A bulky tryptophan on an alanine-rich helix is the landmark of this site, on a BON domain-containing protein from an unclassified Chamaesiphon. The binder is a 94-residue minibinder. Every structure and binding effect here is a computed estimate, plausible perhaps, but never measured.

Target, possibly a single domain: IPDANHRTDGEIAAAAAHQIAWSTTIPKGTVGITIRNGWVILEGEVEWWYQKNAAEVAVRHLSGVHGVSNSISIKSTDKIPAVGMDIEAAFARNALLDAKQIRIEISGSKAILHGKVPTLTQREEAERVAWAAPGVCSVDNHLAIEWAKTGD

Starting binder: SEEDLAEALRELVRAEGVEIRVWVVETEDDLLRYLRRPGGRRLSRRERRALMREFRRMRADPNVAAVMVFFIRNPDGTYRFVLMPLRREDLEEQ

Here is the predicted structure of the unmutated complex.
Amino acid sequence: IPDANHRTDGEIAAAAAHQIAWSTTIPKGTVGITIRNGWVILEGEVEWWYQKNAAEVAVRHLSGVHGVSNSISIKSTDKIPAVGMDIEAAFARNALLDAKQIRIEISGSKAILHGKVPTLTQREEAERVAWAAPGVCSVDNHLAIEWAKTGD
Amino acid sequence: SEEDLAEALRELVRAEGVEIRVWVVETEDDLLRYLRRPGGRRLSRRERRALMREFRRMRADPNVAAVMVFFIRNPDGTYRFVLMPLRREDLEEQ
């Protein structure tokens, strides 16, 4: 059981700092970590989504972490514009998502997600897929979670 | 190592409800970028100068690969900074 020796915020901070420091994926100096009562907030600015995701994965699995809020931004640079059809295709290929329930609006390099999904997991996965698409530098997730089925 | 660091932080953060921020930085520009981010507490000029001096001192040692910068805020609003060097040997010990 992982909680007895990794519960204090100090221990979480130490473990998180080590994960970031030893990562070959996350550039040093790009990510800041705030810890309070087992809640971790990630801040900073990275160049690519995989770097943002790597930081979250590195801390989400640490003992004592109750949750992670990932506020790392992706640099807005001379990247290819986001293309809504690429994001829609990615949704259609994703076995967890029902692409017909999700509408995508593109504003520059921002992807805006509208619609309804039945679970928080699906809302998070849709956001992850949108972040991973070429040209996307921010995601504005307006997906509502709606339990539409009887007996849910 | 990680356990030694956690123990040191426990001694420094003795009250519940503290907020801990940590950055792992290699360069002065990295550190300055974090000190300027919106939403954080601004340091006085004196505090900033002391922090930069200590950072430079640690980075002058070629065996120090990076510096962990901890900001610890107690519930009563008092705070402190703690800098801890990450030596190359410590990074290889995990």

Each round mutates the working design, the best so far. Mutated residues are always the binder's, and the partners they touch are the target's.

Q: Ile20, on the binder's first strand, rests against Asp9 and Ala13 and pairs its backbone with Ile35. Loop residue Gly17 grazes Arg36 and Asn37. Rate G17Q+I20M: helps, hurts, or neutral?

A: It hurts predicted binding and is dropped. Met20 keeps the pairing but shifts from Asp9 to Gly10, while Gln17 only brushes Asn37. Flexible methionine may fit less snugly, though either mutation could be responsible.

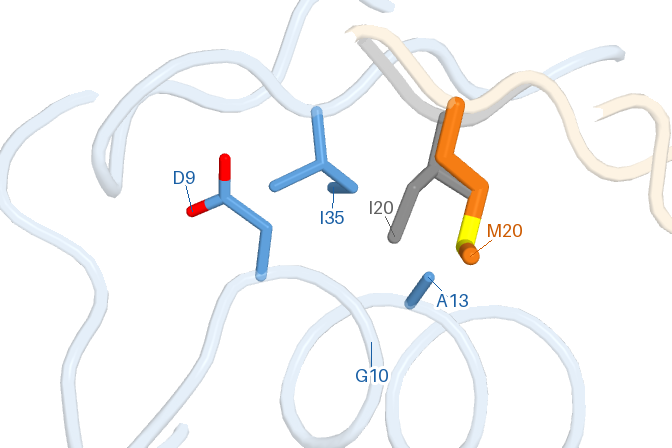
I20M near target Asp9, Gly10, Ala13 and Ile35, with the old side chain gray, the new one orange and target residues blue. Throughout, dashed lines are the polar contacts of just the one model drawn; the discussion ignores those that don't recur across predictions.

Q: Phe71 has no steady partner, and Glu92 just brushes Trp22. After F71L+E92R, how well does this binder bind?

A: Probably better than before, so this becomes the working design. Neither new residue holds a target contact, although binder Phe70 now reaches Ala17. The contacts leave the gain largely unexplained.

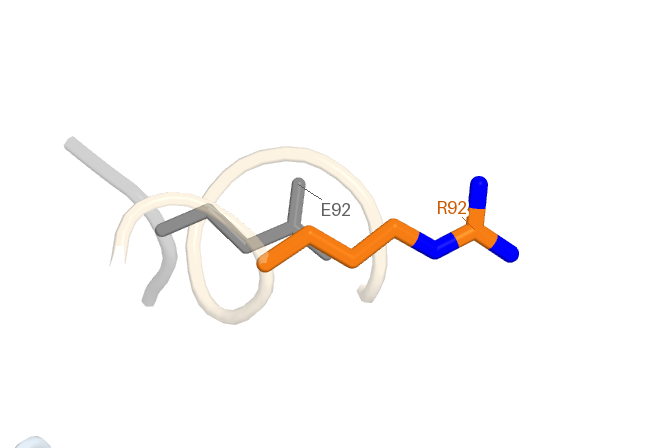
E92R, with the old binder overlaid on the new pose and no target residue close enough to draw.

Q: Arg33 hydrogen-bonds to the Gly29 backbone, and Met68 lies against Ala17. If the binder carried R33I+M68W, would binding get stronger?

A: No, it is predicted to weaken sharply, and both are discarded. Ile33 loses the bond, and binder Tyr34 also leaves Gly29. Trp68 spans Ala17 and Ala21, where its bulk may push neighbors away.

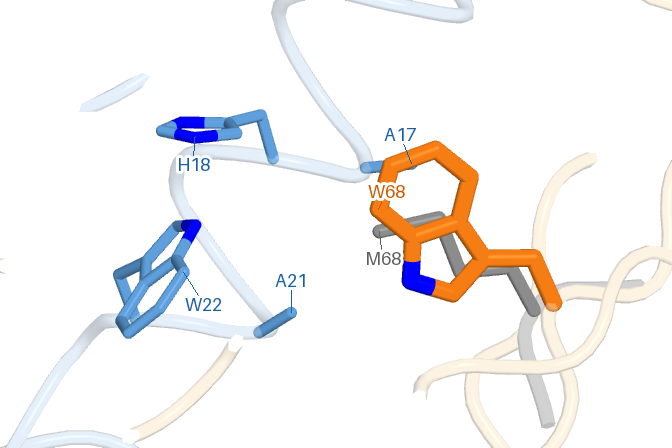
M68W beside target Ala17, His18, Ala21 and Trp22.

Q: Glu2 forms a salt bridge with Arg7 and touches Ala15 and His18. Ile20 sits on Asp9 and Ala13, and Glu26 on Lys28. Does E2D+I20K+E26Q compromise binding?

A: Yes, severely in the prediction, so none is kept. No reliable bound arrangement emerges. Burying lysine's charge in place of isoleucine is a plausible cause, but it is not tested alone.

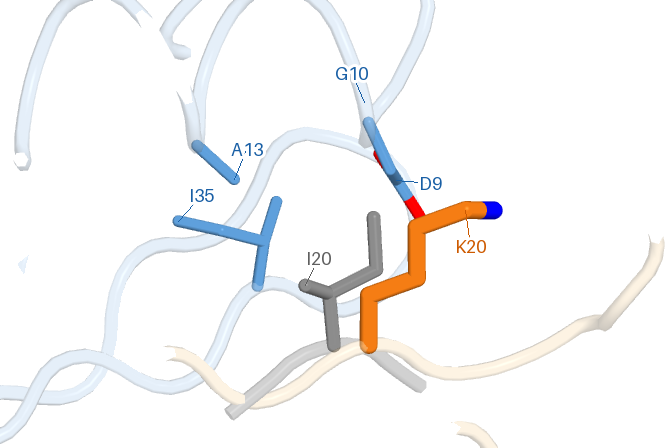
I20K with target Asp9, Gly10, Ala13 and Ile35.

Q: Arg37 skims Gly44, while Phe70 covers Ala13, Ala14 and Ala17. Rate R37M+F70W: helps, hurts, or neutral?

A: It hurts in the model, and the working design stands. Met37 finds no steady partner, and Trp70 gives up Ala17. Binder Val22 loses Ala13 too, suggesting that the larger ring disturbs nearby packing.

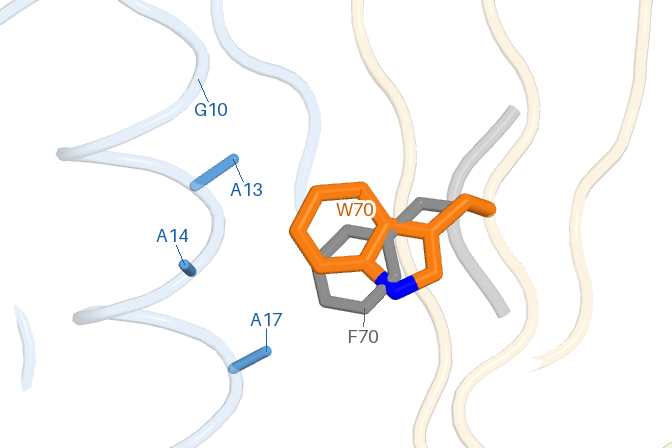
F70W against target Gly10, Ala13, Ala14 and Ala17.

Q: Ile20 nestles against Asp9 and Ala13, and its neighbor Arg21 lies on Thr34. After I20A+R21K, how well does this binder bind?

A: Probably far less well, so the pair is rejected. Ala20 keeps its backbone bond to Ile35 but none of the packing. Lys21 hydrogen-bonds to Thr34 yet sits near the positive Arg36. Both a cavity and repulsion could contribute.

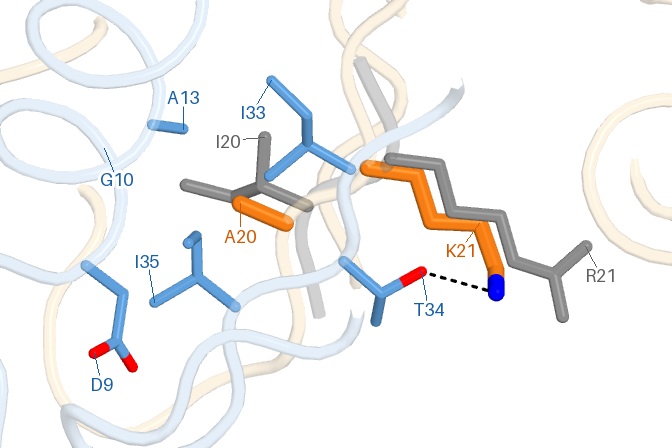
I20A+R21K among target Asp9, Gly10, Ala13, Ile33, Thr34 and Ile35.

Q: Val13, in the binder's first helix, grazes Gly10, and Leu91 leans on Trp22. If the binder carried V13D+L91K, would binding get stronger?

A: No, it is expected to weaken, and neither is retained. Asp13 hydrogen-bonds to Thr8, and Lys91 still touches Trp22, but binder Glu2 and Leu5 leave the target helix. Charged lysine may suit the aromatic ring less well than leucine.

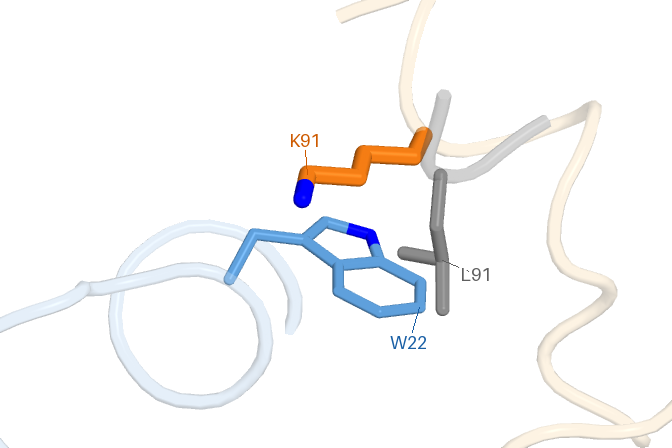
L91K beside target Trp22, with the old binder overlaid on the new pose.

Q: Arg10 forms a salt bridge with Glu11. Val22 touches Ala13 and Ala17 and pairs its backbone with Ile33, while Met68 also meets Ala17. Does R10H+V22W+M68Y compromise binding?

A: Yes, predicted binding falls steeply, and all are dropped. The binder cannot be placed with confidence. The added rings may overcrowd the space over Ala17, and histidine is unlikely to preserve the salt bridge.

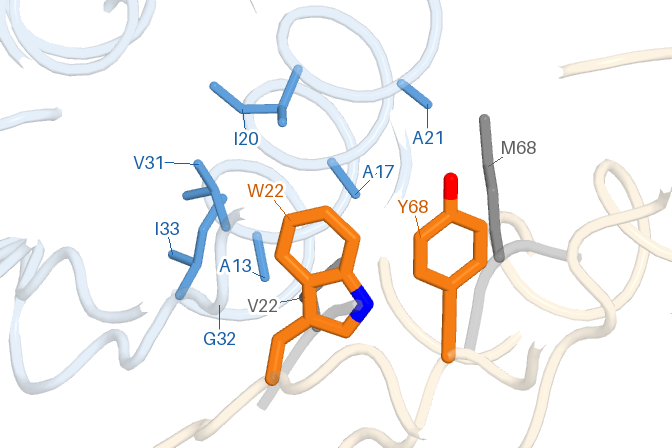
V22W+M68Y near target Ala13, Ala17, Ile20, Ala21 and the Val31 to Ile33 strand.

Q: Val13 makes only glancing contact with Gly10, and loop residue Ala15 has no steady partner. Rate V13E+A15L: helps, hurts, or neutral?

A: It helps predicted binding, and both carry forward. Glu13 rests on Glu11 and makes a backbone hydrogen bond to Thr8, while Leu15's backbone bonds to Thr8, Asp9 and Gly10. Binder Glu16 and Gly17 join in. The loop seems to settle onto the start of the target helix, outweighing contacts lost by binder Glu2 and Leu5.

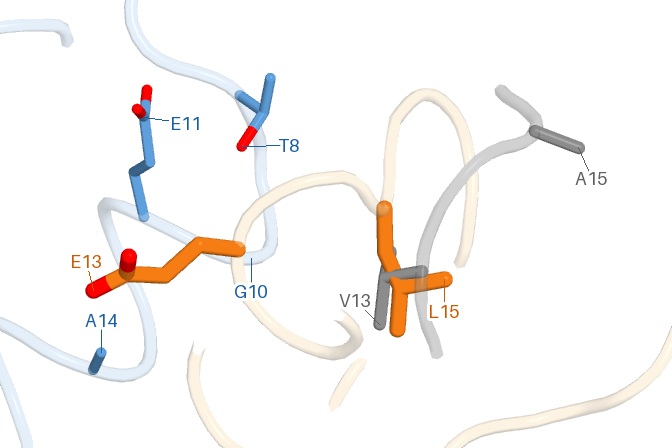
V13E+A15L near target Thr8, Gly10, Glu11 and Ala14, with the old binder overlaid on the new pose.

Q: Val22 sits on Ala13 and Ala17, Arg37 skims Gly44, and Leu91 now only brushes Ala21 and Trp22. After V22I+R37W+L91F, how well does this binder bind?

A: Probably much less well, so the set is discarded. Ile22 adds packing on Ile33, Trp37 reaches Gly32 and Glu43, and Phe91 meets Trp22 and Lys28. However, binder Val24 and Leu86 lose contacts with the target helix, perhaps wedged away by the added bulk.

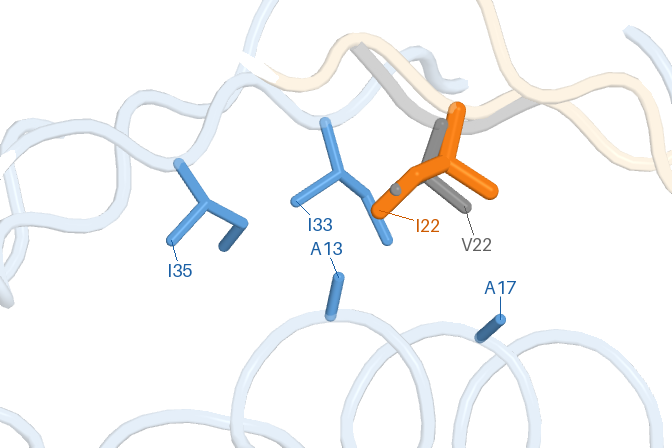
V22I among target Ala13, Ala17, Ile33 and Ile35.

Q: Met68 touches Ala17, Phe70 covers Ala13, Ala14 and Ala17, and Asp90 grazes Trp22. If the binder carried M68S+F70Y+D90E, would binding get stronger?

A: No, predicted binding stays about the same, and the working design stands. Ser68 hardly reaches Ala17, Tyr70 keeps Ala13 and Ala14, and Glu90 still grazes Trp22. Methionine's packing appears dispensable, at least in this combination.

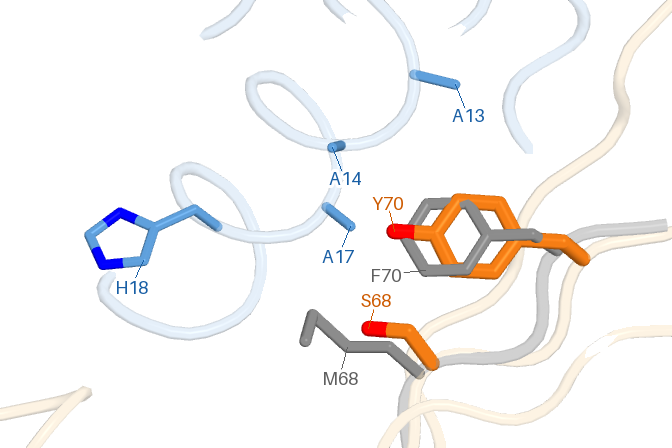
M68S+F70Y facing target Ala13, Ala14, Ala17 and His18.

Q: Asp30 lies against Gly29, and Leu86 against Ala21. Does D30S+L86I compromise binding?

A: No, it roughly matches the working design in the model, though it is not adopted. Both contacts become faint, suggesting that neither bears much load.

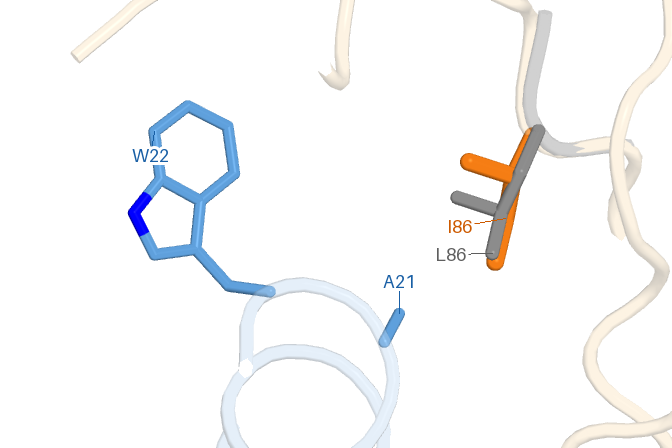
L86I near target Ala21 and Trp22.

Q: Glu26 rests on Lys28, which Ala66 just brushes. Tyr34 lies along Gly29, Thr30 and Val31, hydrogen-bonding to their backbone. Rate E26D+Y34F+A66G: helps, hurts, or neutral?

A: It helps computed binding, and all are kept. Asp26 stays on Lys28, while Gly66 has no steady contact. Phe34 gives up the hydrogen bonds but extends to Gly32, and binder Arg37 settles on Gly44. A plain ring may lie better on this glycine-rich stretch, though its share is not isolated.

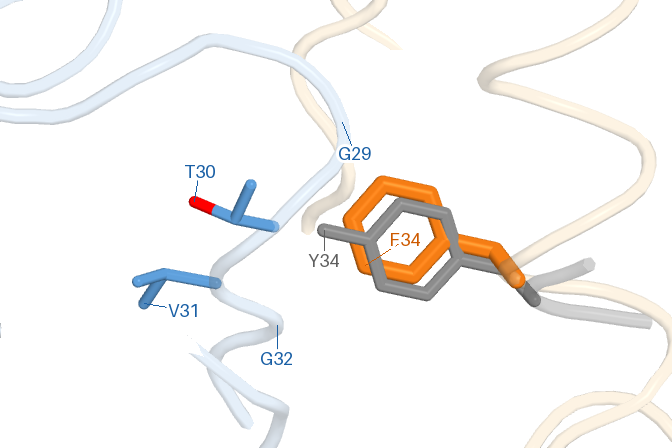
Y34F along target Gly29, Thr30, Val31 and Gly32.

Q: Leu15 bonds through its backbone to Thr8, Asp9 and Gly10, and Arg37 rests on Gly44. Does the binder bind as well after L15W+R37H?

A: Probably not, and by a wide margin, so both are dropped. Trp15 merely grazes Asp9, His37 grazes Glu43, and binder Glu13 and Glu16 lose hydrogen bonds. Even backbone contacts seem to depend on a side chain that lets the loop seat properly.

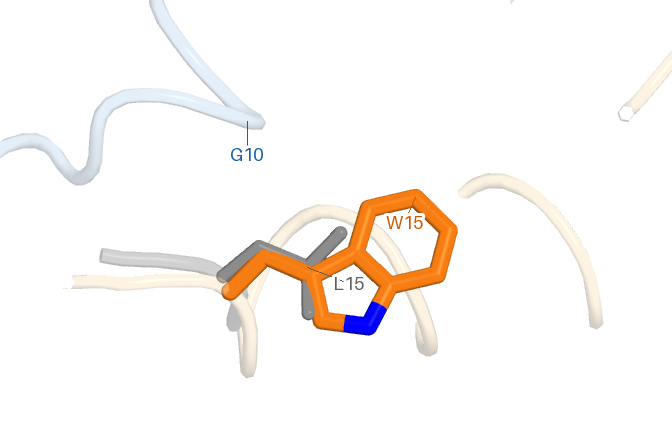
L15W near target Gly10.

Q: Leu15 holds Thr8, Asp9 and Gly10, and Glu19 lies on Thr34. Arg21 hydrogen-bonds to Thr34 and forms a salt bridge with Glu43. If the binder carried L15I+E19S+R21W, would binding get stronger?

A: No, it is predicted to weaken greatly, and none is kept. Ile15 loses its backbone bonds, as tryptophan did, suggesting that the loop needs leucine's shape as well as its hydrophobicity. Ser19 only skims Ile35 and Arg36. Trp21 touches Thr34 and hydrogen-bonds to Glu43, but cannot replace the charge pairing.

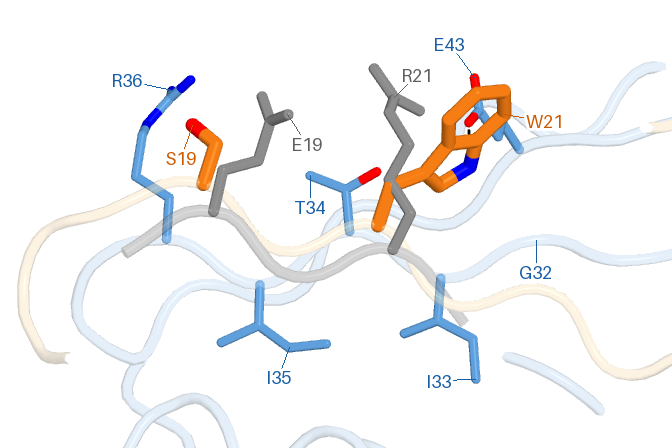
E19S+R21W along the target's Gly32 to Arg36 strand and Glu43.

The overall best design carries V13E+A15L+E26D+Y34F+A66G+F71L+E92R. It is predicted to bind far better than the start, with a confidently modelled interface.

Final binder: SEEDLAEALRELERLEGVEIRVWVVDTEDDLLRFLRRPGGRRLSRRERRALMREFRRMRADPNVAGVMVFLIRNPDGTYRFVLMPLRREDLREQ

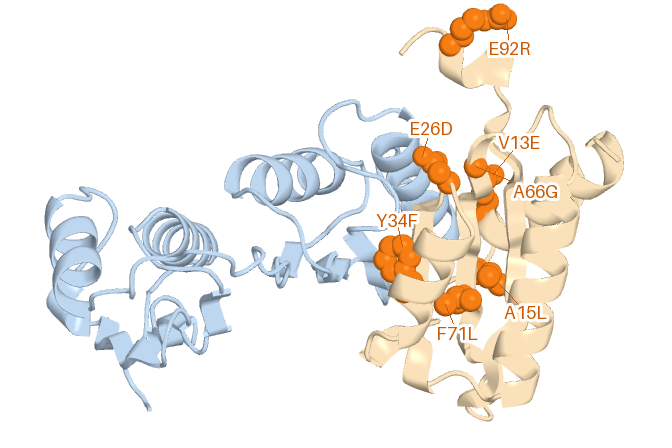
The final complex, with the target pale blue, the binder pale orange and side chains that differ from the start as orange spheres.

What does this target want? The predictions favor a binder strand whose Ile20, Val22 and Val24 pair through their backbones with target Ile35, Ile33 and Gly29. Their compact, branched side chains, together with binder Phe70, cover the target helix's alanines. Binder Glu13 and Leu15 suit the loop that grips target Thr8 to Gly10. Farther out, the models favor binder Arg21 beside target Thr34 and Glu43, binder Phe34 over target Gly29 to Gly32, binder Arg37 by target Gly44, and leucines against target Trp22.

Since every round combines mutations, the warnings are inferences. The predictions argue against shrinking or charging binder position 20, enlarging 22, placing aromatic rings at 68 or tryptophan at 70, and replacing Leu15, Arg21 or Arg37. Extra contacts count for little in these models when they displace the packing already there.